Engineer: What surface does the binder cover on this AcrR family transcriptional regulator from Actinomycetes?

Analyst: Mainly two helical stretches and a proline-rich loop, where nonpolar side chains mix with polar ones. Every structure here, and every gain, loss or tie, is computed rather than measured.

Engineer: The target sequence is: MDAIPGPHRSAGGLLPVGRERSDAAANRARILASAAVLSDQRGLANLRMDEVAEHAGVGVGTIYRRFGDRSGLILALVDHSEVEFQQAFLFGPPPLGPGADPLARIRAFVRAFVDRVVLRGEALLVAETSAPFGRFSRAYGLHHTHLASQIAAADPEADAAWLADAVLAAMSAELVQYQLDERRWTAERIVDGVLTLVAASVRTTS

The starting design, a 68-residue minibinder, is: MDVLEKFFEKFDKKIDKAVKSLGKGGGKPYNPDERKRAYKKVLEDMYEETDDEEVIDLIEFMLELLAR

The two are predicted to dock like this:
């Protein structure tokens, strides 16, 4: 008989787990939500750790312990925003998510991507330049593969991989920020231009 | 890149069928939990159908993303 069980898989656990840890997760979520709100209202350049702490209802020491410094908070905000974007185009409602034709999905992707750069451009640029080849991260790979798959579905004859790179380059954080800030173009103009490039490059049957 | 593009083509088709089945069942209006379960089932089925390391890595990543 196996009456004396071997060590239980959960024989007393090394660390407490469960509902009590949700306060820490709730604090992180509140801090990131507050950082997003303040960044949207004031711009990333004006984002201050103490103001984020006050808005989130946490001590400023808590923010420093969790994020290290302002750069760490900015990178966490970018990561949070990226998770939301990935969830939207992979699992969200159409047309950004599944359930629309490829061209409709491409158009929604371009609009959502540019909208993110409008709102998060400084943070995105920081993330892209934080390491050598930082813009060619795992997130870029996912954006590229998704976009390439939709281009290929719309036009099987296209060089979808190259076109996906071209479309993403046209929406780089640096270029879009320059267009918005120095040329004073609208987000609508930028999106329309990218979509015109896509339409000229992809032959669809309609 | 071709293998991952083909993965998304197949994934999109399977998701489209699964989502349309939810709407045609005559049940409740759009339910995010039912949609999430459908995505998870599709990903798990495709995980069992492949031995390609890149596809496996992508599916595991997508399952983690879905769970968040």
């Amino acid at each position: 008989m196996d009456a004396i069980p071997g060590p239980h898989r959960s024989a007393g656990g090394l660390l407490p787990v469960g509902r009590e840890r949700s306060d820490a997760a709730a604090n992180r979520a509140r801090i990131l939500a507050s950082a997003a709100v303040l960044s949207d209202q004031r711009g990333l350049a004006n984002l201050r750790m103490d103001e984020v702490a006050e808005h989130a209802g946490v001590g400023v020491g808590t923010i420093y312990r969790r994020f290290g410094d302002r750069s760490g908070l900015i990178l966490a905000l970018v990561d949070h925003s990226e998770v939301e974007f990935q969830q939207a185009f992979l699992f969200g409602p159409p047309p950004l998510g599944p359930g629309a034709d490829p061209l409709a999905r491409i158009r929604a992707f371009v609009r959502a991507f540019v909208d993110r750069v409008v709102l998060r451009g400084e943070a995105l640029l920081v993330a892209e330049t934080s390491a050598p080849f930082g813009r060619f991260s795992r997130a870029y790979g996912l954006h590229h593969t998704h976009l390439a798959s939709q281009i290929a579905a719309a036009d099987p004859e296209a060089d979808a991989a190259w076109l996906a790179d071209a479309v993403l380059a046209a929406m780089s954080a640096e270029l879009v920020q320059y267009q918005l800030d120095e040329r004073r173009w609208t987000a609508e103009r930028i999106v329309d231009g990218v979509l015109t490039l896509v339409a000229a490059s992809v032959r669809t049957t309609s | 890149m071709d293998v991952l593009e083909k993965f998304f083509e197949k994934f999109d088709k399977k998701i489209d069928k699964a989502v349309k089945s939810l709407g045609k069942g005559g049940g409740k209006p759009y339910n995010p939990d039912e949609r999430k379960r459908a995505y998870k089932k599709v990903l798990e089925d495709m995980y069992e159908e492949t031995d390609d390391e890149e596809v496996i890595d992508l599916i595991e990543f997508m399952l983690e993303l879905l769970a968040r």

In the first trial, what does L66N do?

Analyst: Predicted affinity decreases. Leu66, in the binder's third helix, rests against target Phe91. Asparagine still reaches the ring, but a polar amide probably suits it less well. Binder Arg35 also loses its hydrogen bond to the target's Pro98 backbone.

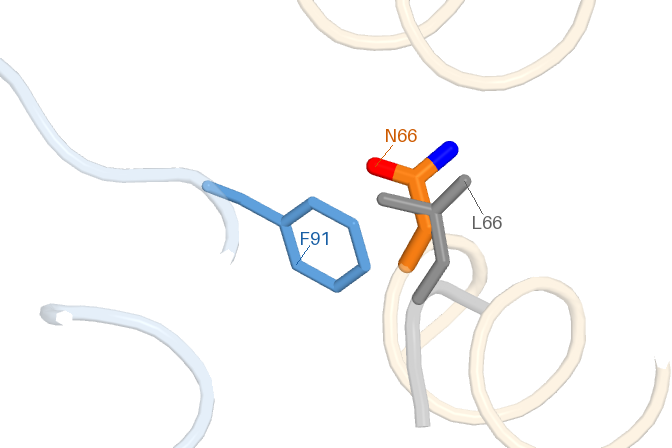
L66N beside target Phe91, with the old side chain gray, the new one orange and target residues blue. These views use one predicted model apiece and draw its polar contacts as dashes; some don't hold up in repeat predictions, and the text doesn't count them.

Engineer: How does E5R/F61K fare?

Analyst: It ranks worse. In the first helix, position 5 trades target Ala148 for Ala152. In the third, Phe61 touches target Gln86, Arg138 and Leu142, whereas lysine keeps only Leu142. Losing the ring and adding positive charge near Arg138 may hurt, but neither mutation is tested alone.

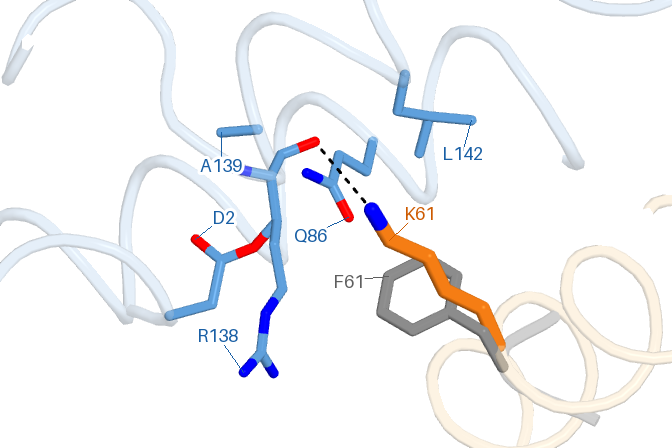
F61K with target Gln86, Arg138 and Leu142.

Engineer: And Y39F?

Analyst: It is predicted to bind more tightly and becomes the working design. Tyr39, in the second helix, lies against target Phe91 and Pro98 and hydrogen-bonds to the Phe91 backbone. Phenylalanine gives up that bond but keeps the nonpolar contacts, while binder Arg35 now bonds to that backbone. The hydroxyl seems dispensable, perhaps because arginine can replace it.

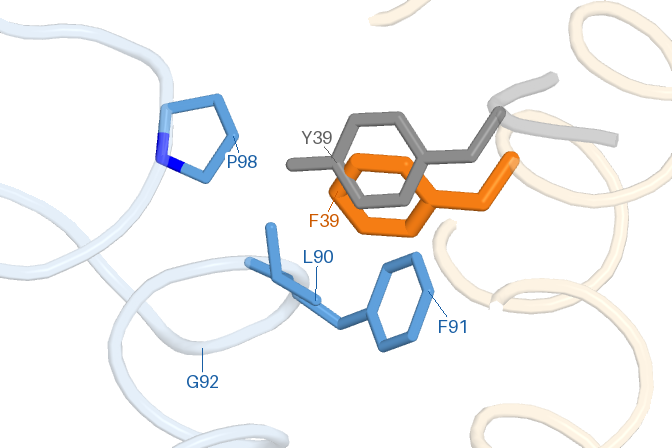
Y39F with target Leu90, Phe91, Gly92 and Pro98.

Engineer: What comes of L43F?

Analyst: Computed binding stays about level, so Leu43 remains. Either side chain meets target Phe91 from the second helix. The binder shifts, its Asp12 losing a salt bridge to target Arg105 and gaining a hydrogen bond to Ser149. The larger ring appears tolerated without net benefit.

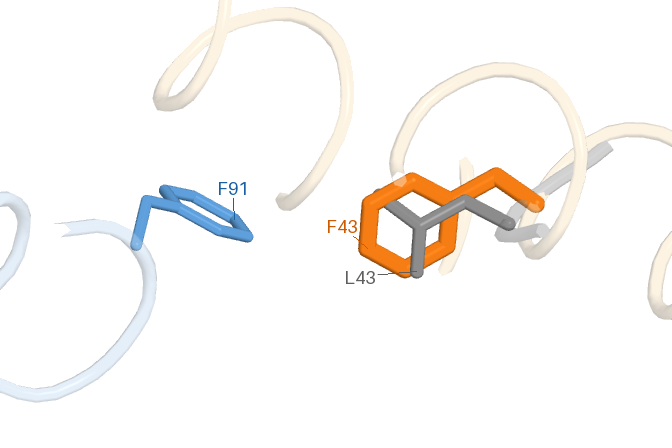
L43F beside target Phe91.

Engineer: What about E53D?

Analyst: It is predicted to be harmless but brings no gain, and is not kept. Neither acid holds a steady target contact from this third-helix position, which may explain the tie despite a shift in pose.

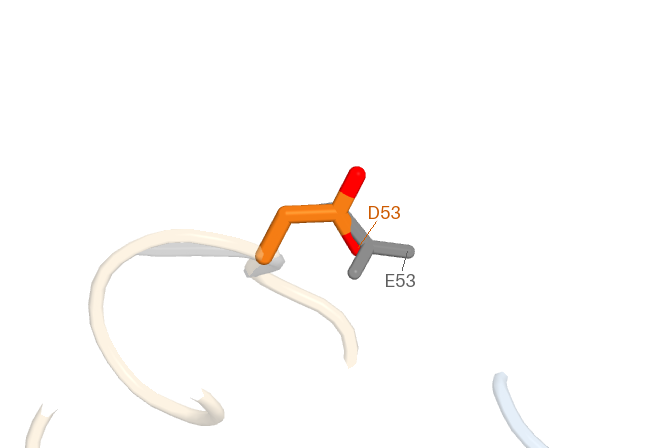
E53D, with the old binder overlaid on the new pose and no target residue close enough to draw.

Engineer: How does L65A compare?

Analyst: It ranks far worse. Leu65, late in the third helix, nestles against target Gln86, Gln87 and Phe91. Alanine retains the backbone hydrogen bond to Gln87 but loses the side-chain packing, and the binder moves. That suggests leucine's nonpolar bulk is an anchor.

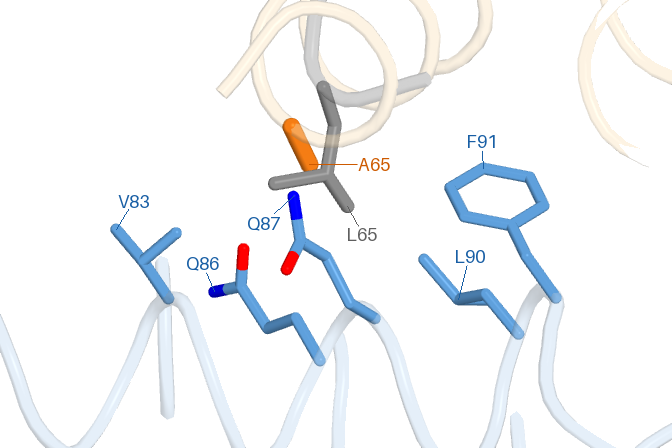
L65A with target Val83, Gln86, Gln87, Leu90 and Phe91.

Engineer: And next door, E64L?

Analyst: Computed binding goes down. Neither glutamate nor leucine engages the target steadily. Binder Phe61 exchanges target Leu142 for Gln86, and binder Glu5 loses Ser149, but the contacts offer no clear cause.

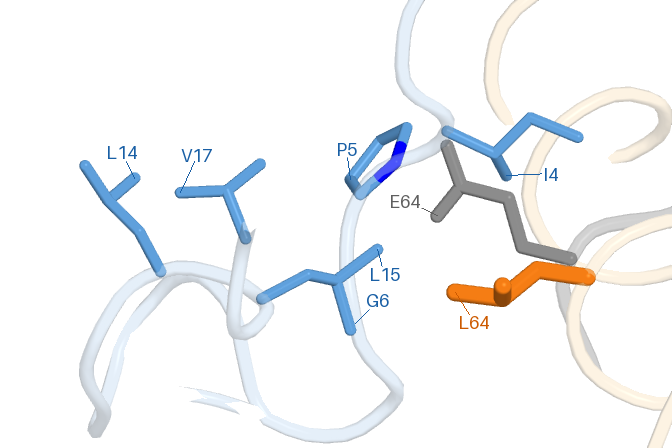
E64L with target Ile4, Pro5, Gly6, Leu14, Leu15 and Val17.

Engineer: What happens with L65F?

Analyst: Predicted affinity decreases sharply. Leucine's fit against target Gln86, Gln87 and Phe91 gives way to a model with no reliable placement, so the new contacts are unknown. With alanine also faring badly, the site seems to need a particular size and shape.

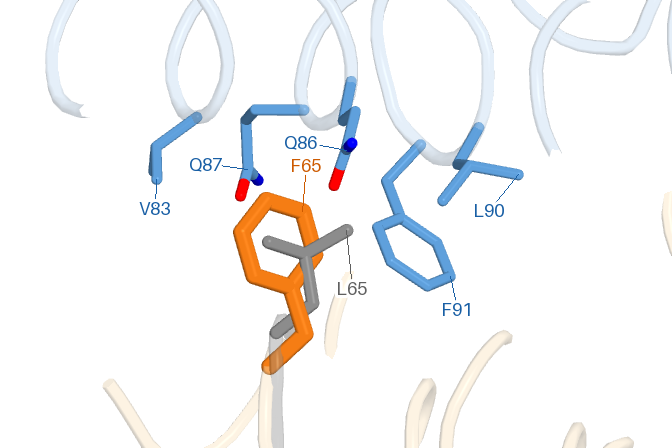
L65F with target Val83, Gln86, Gln87, Leu90 and Phe91.

Engineer: Where does F11L land?

Analyst: It is predicted to bind more weakly. Phe11, in the first helix, only grazes target Leu90, Phe91 and Pro98, and leucine makes no lasting contact. The ring may help seal the nonpolar patch or support the binder's own core.

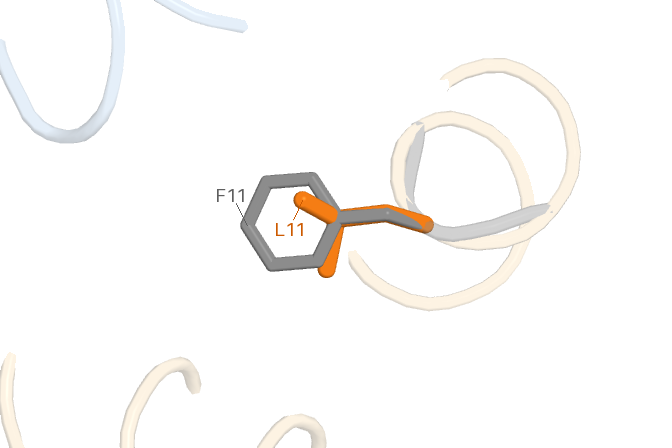
F11L, with the old binder overlaid on the new pose and no target residue close enough to draw.

Engineer: What about R35V/L65N?

Analyst: The pair is predicted to be very harmful. Arg35, in the second helix, hydrogen-bonds to the target backbone at Phe91, Gly92 and Pro98, which valine's side chain cannot do, and asparagine makes position 65 polar. The mutant's pose is too uncertain to read. Losing Leu65 could suffice, given the earlier trials, but the effects are not separated.

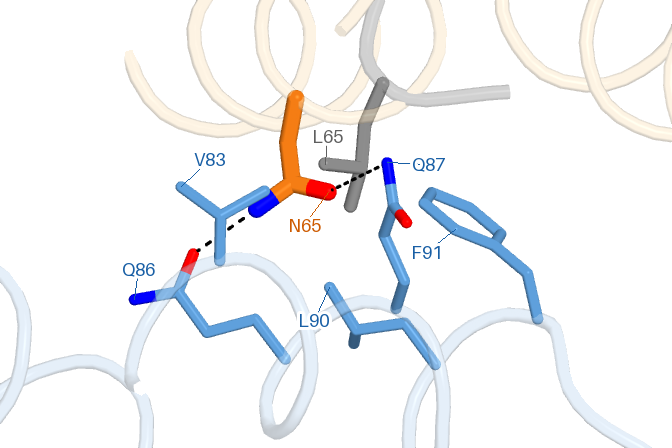
L65N with target Val83, Gln86, Gln87, Leu90 and Phe91.

Engineer: How does F8L do?

Analyst: Predicted affinity increases, and it joins Y39F in the working design. From the first helix, Phe8 contacts target Leu90, Thr145 and Ser149. Leucine settles against Thr145 and His146 as the pose shifts. A smaller nonpolar side chain may let the helices seat together more comfortably.

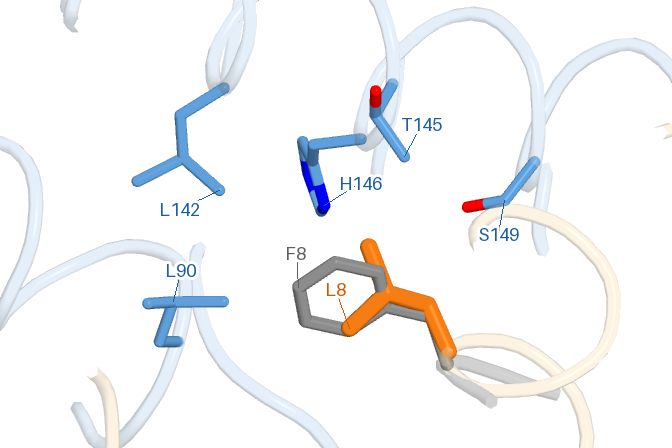
F8L with target Leu90, Leu142, Thr145, His146 and Ser149.

Engineer: And L4P?

Analyst: It ranks worse. Leucine and proline both just brush target Thr145, so the contacts do not explain it. Proline lacks a backbone amide hydrogen and may disturb the start of the first helix.

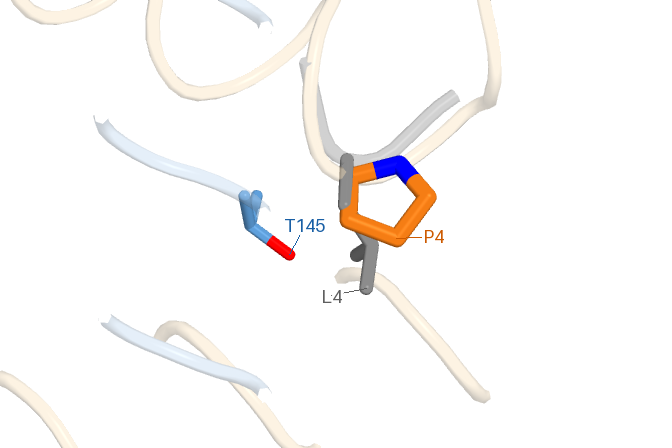
L4P beside target Thr145.

Engineer: What does E9M/Y30L do?

Analyst: Computed binding goes up, and both mutations are carried forward. Glu9, in the first helix, hardly reaches target Ala153, while methionine lies against Ser149 and Ala153. In a binder loop, position 30 loses its faint contact with target Pro93. Methionine's flexible, nonpolar chain covering small residues is a plausible reason, though neither mutation is isolated.

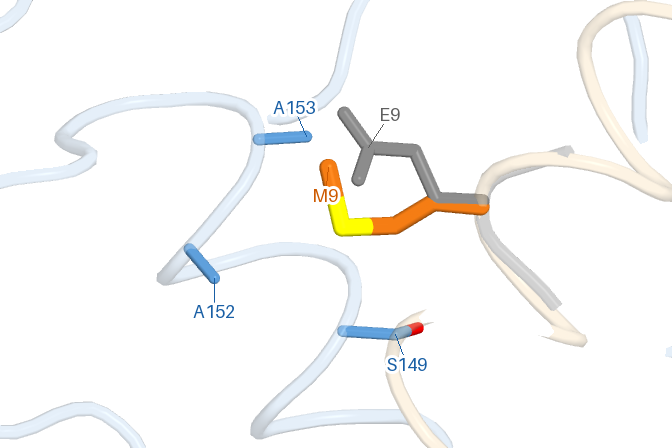
E9M with target Ser149, Ala152 and Ala153.

Engineer: How about D57E?

Analyst: Predicted affinity is essentially unchanged, and Asp57 stays. This third-helix position keeps its charge and has no steady target partner either way. Binder Leu65 loses touch with target Val83, at no evident cost.

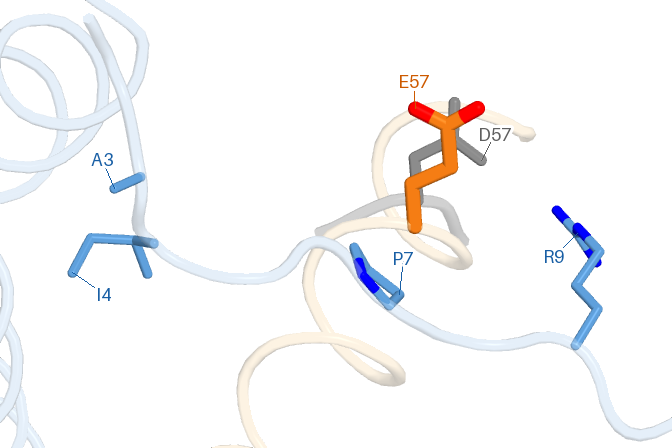
D57E with target Ala3, Ile4, Pro7 and Arg9.

Engineer: What follows from N31T/R35K?

Analyst: It ranks about the same and is not adopted. Loop position 31 has no regular target contact before or after. Lysine loses Arg35's hydrogen bonds to the target backbone at Phe91, Gly92 and Pro98. Those bonds may be worth less than they look, perhaps because water competes for them, unless N31T compensates.

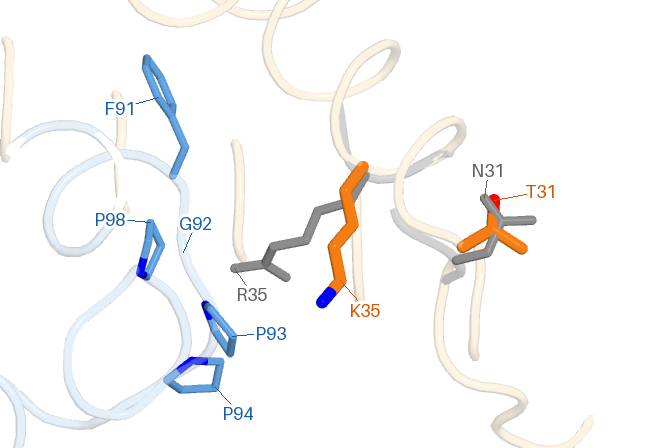
R35K and N31T with target Phe91, Gly92, Pro93, Pro94 and Pro98.

Engineer: And I15A/L22A?

Analyst: The pair is predicted to be neutral and is left out. Both sit in the first helix. Alanine at 15 still touches target Pro98, position 22 stays clear of the target, and binder Asp16 gains contact with target Gly99. A methyl group may be enough beside that proline.

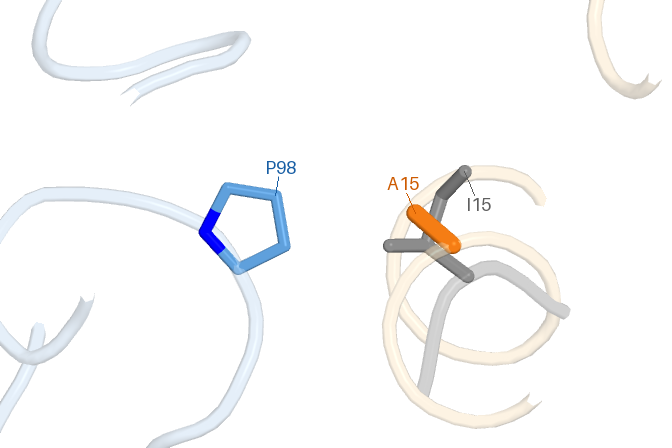
I15A beside target Pro98.

Engineer: Which design is best overall?

Analyst: The one carrying F8L/E9M/Y30L/Y39F, which ranks far better than the start and has a confidently predicted interface. Its sequence is: MDVLEKFLMKFDKKIDKAVKSLGKGGGKPLNPDERKRAFKKVLEDMYEETDDEEVIDLIEFMLELLAR

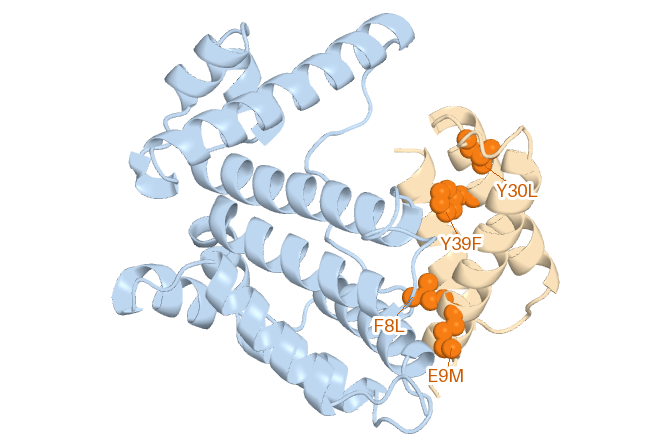
The final complex, with the target pale blue, the binder pale orange and side chains that differ from the start as orange spheres.

Engineer: So what does this target want from a binder?

Analyst: The predictions favor a nonpolar cluster around target Phe91, formed by binder Phe11, Phe39, Leu43, Met62, Leu65 and Leu66. Leu65 looks especially particular about size and shape, while position 43 accepts a ring. Along target Thr145 to Ala153, they favor leucine at binder position 8 and, more tentatively, methionine at 9.

Binder Phe61 covers target Leu142 and is probably worth keeping. Binder Asp12 pairs with target Arg105 and Gln150, and binder Arg35 with the backbone around the target's loop, though the salt bridge and Arg35's bonds can each disappear with little predicted change.

The predictions argue against alanine or phenylalanine at binder position 65, asparagine at 66, leucine at 11 or 64, and proline at 4.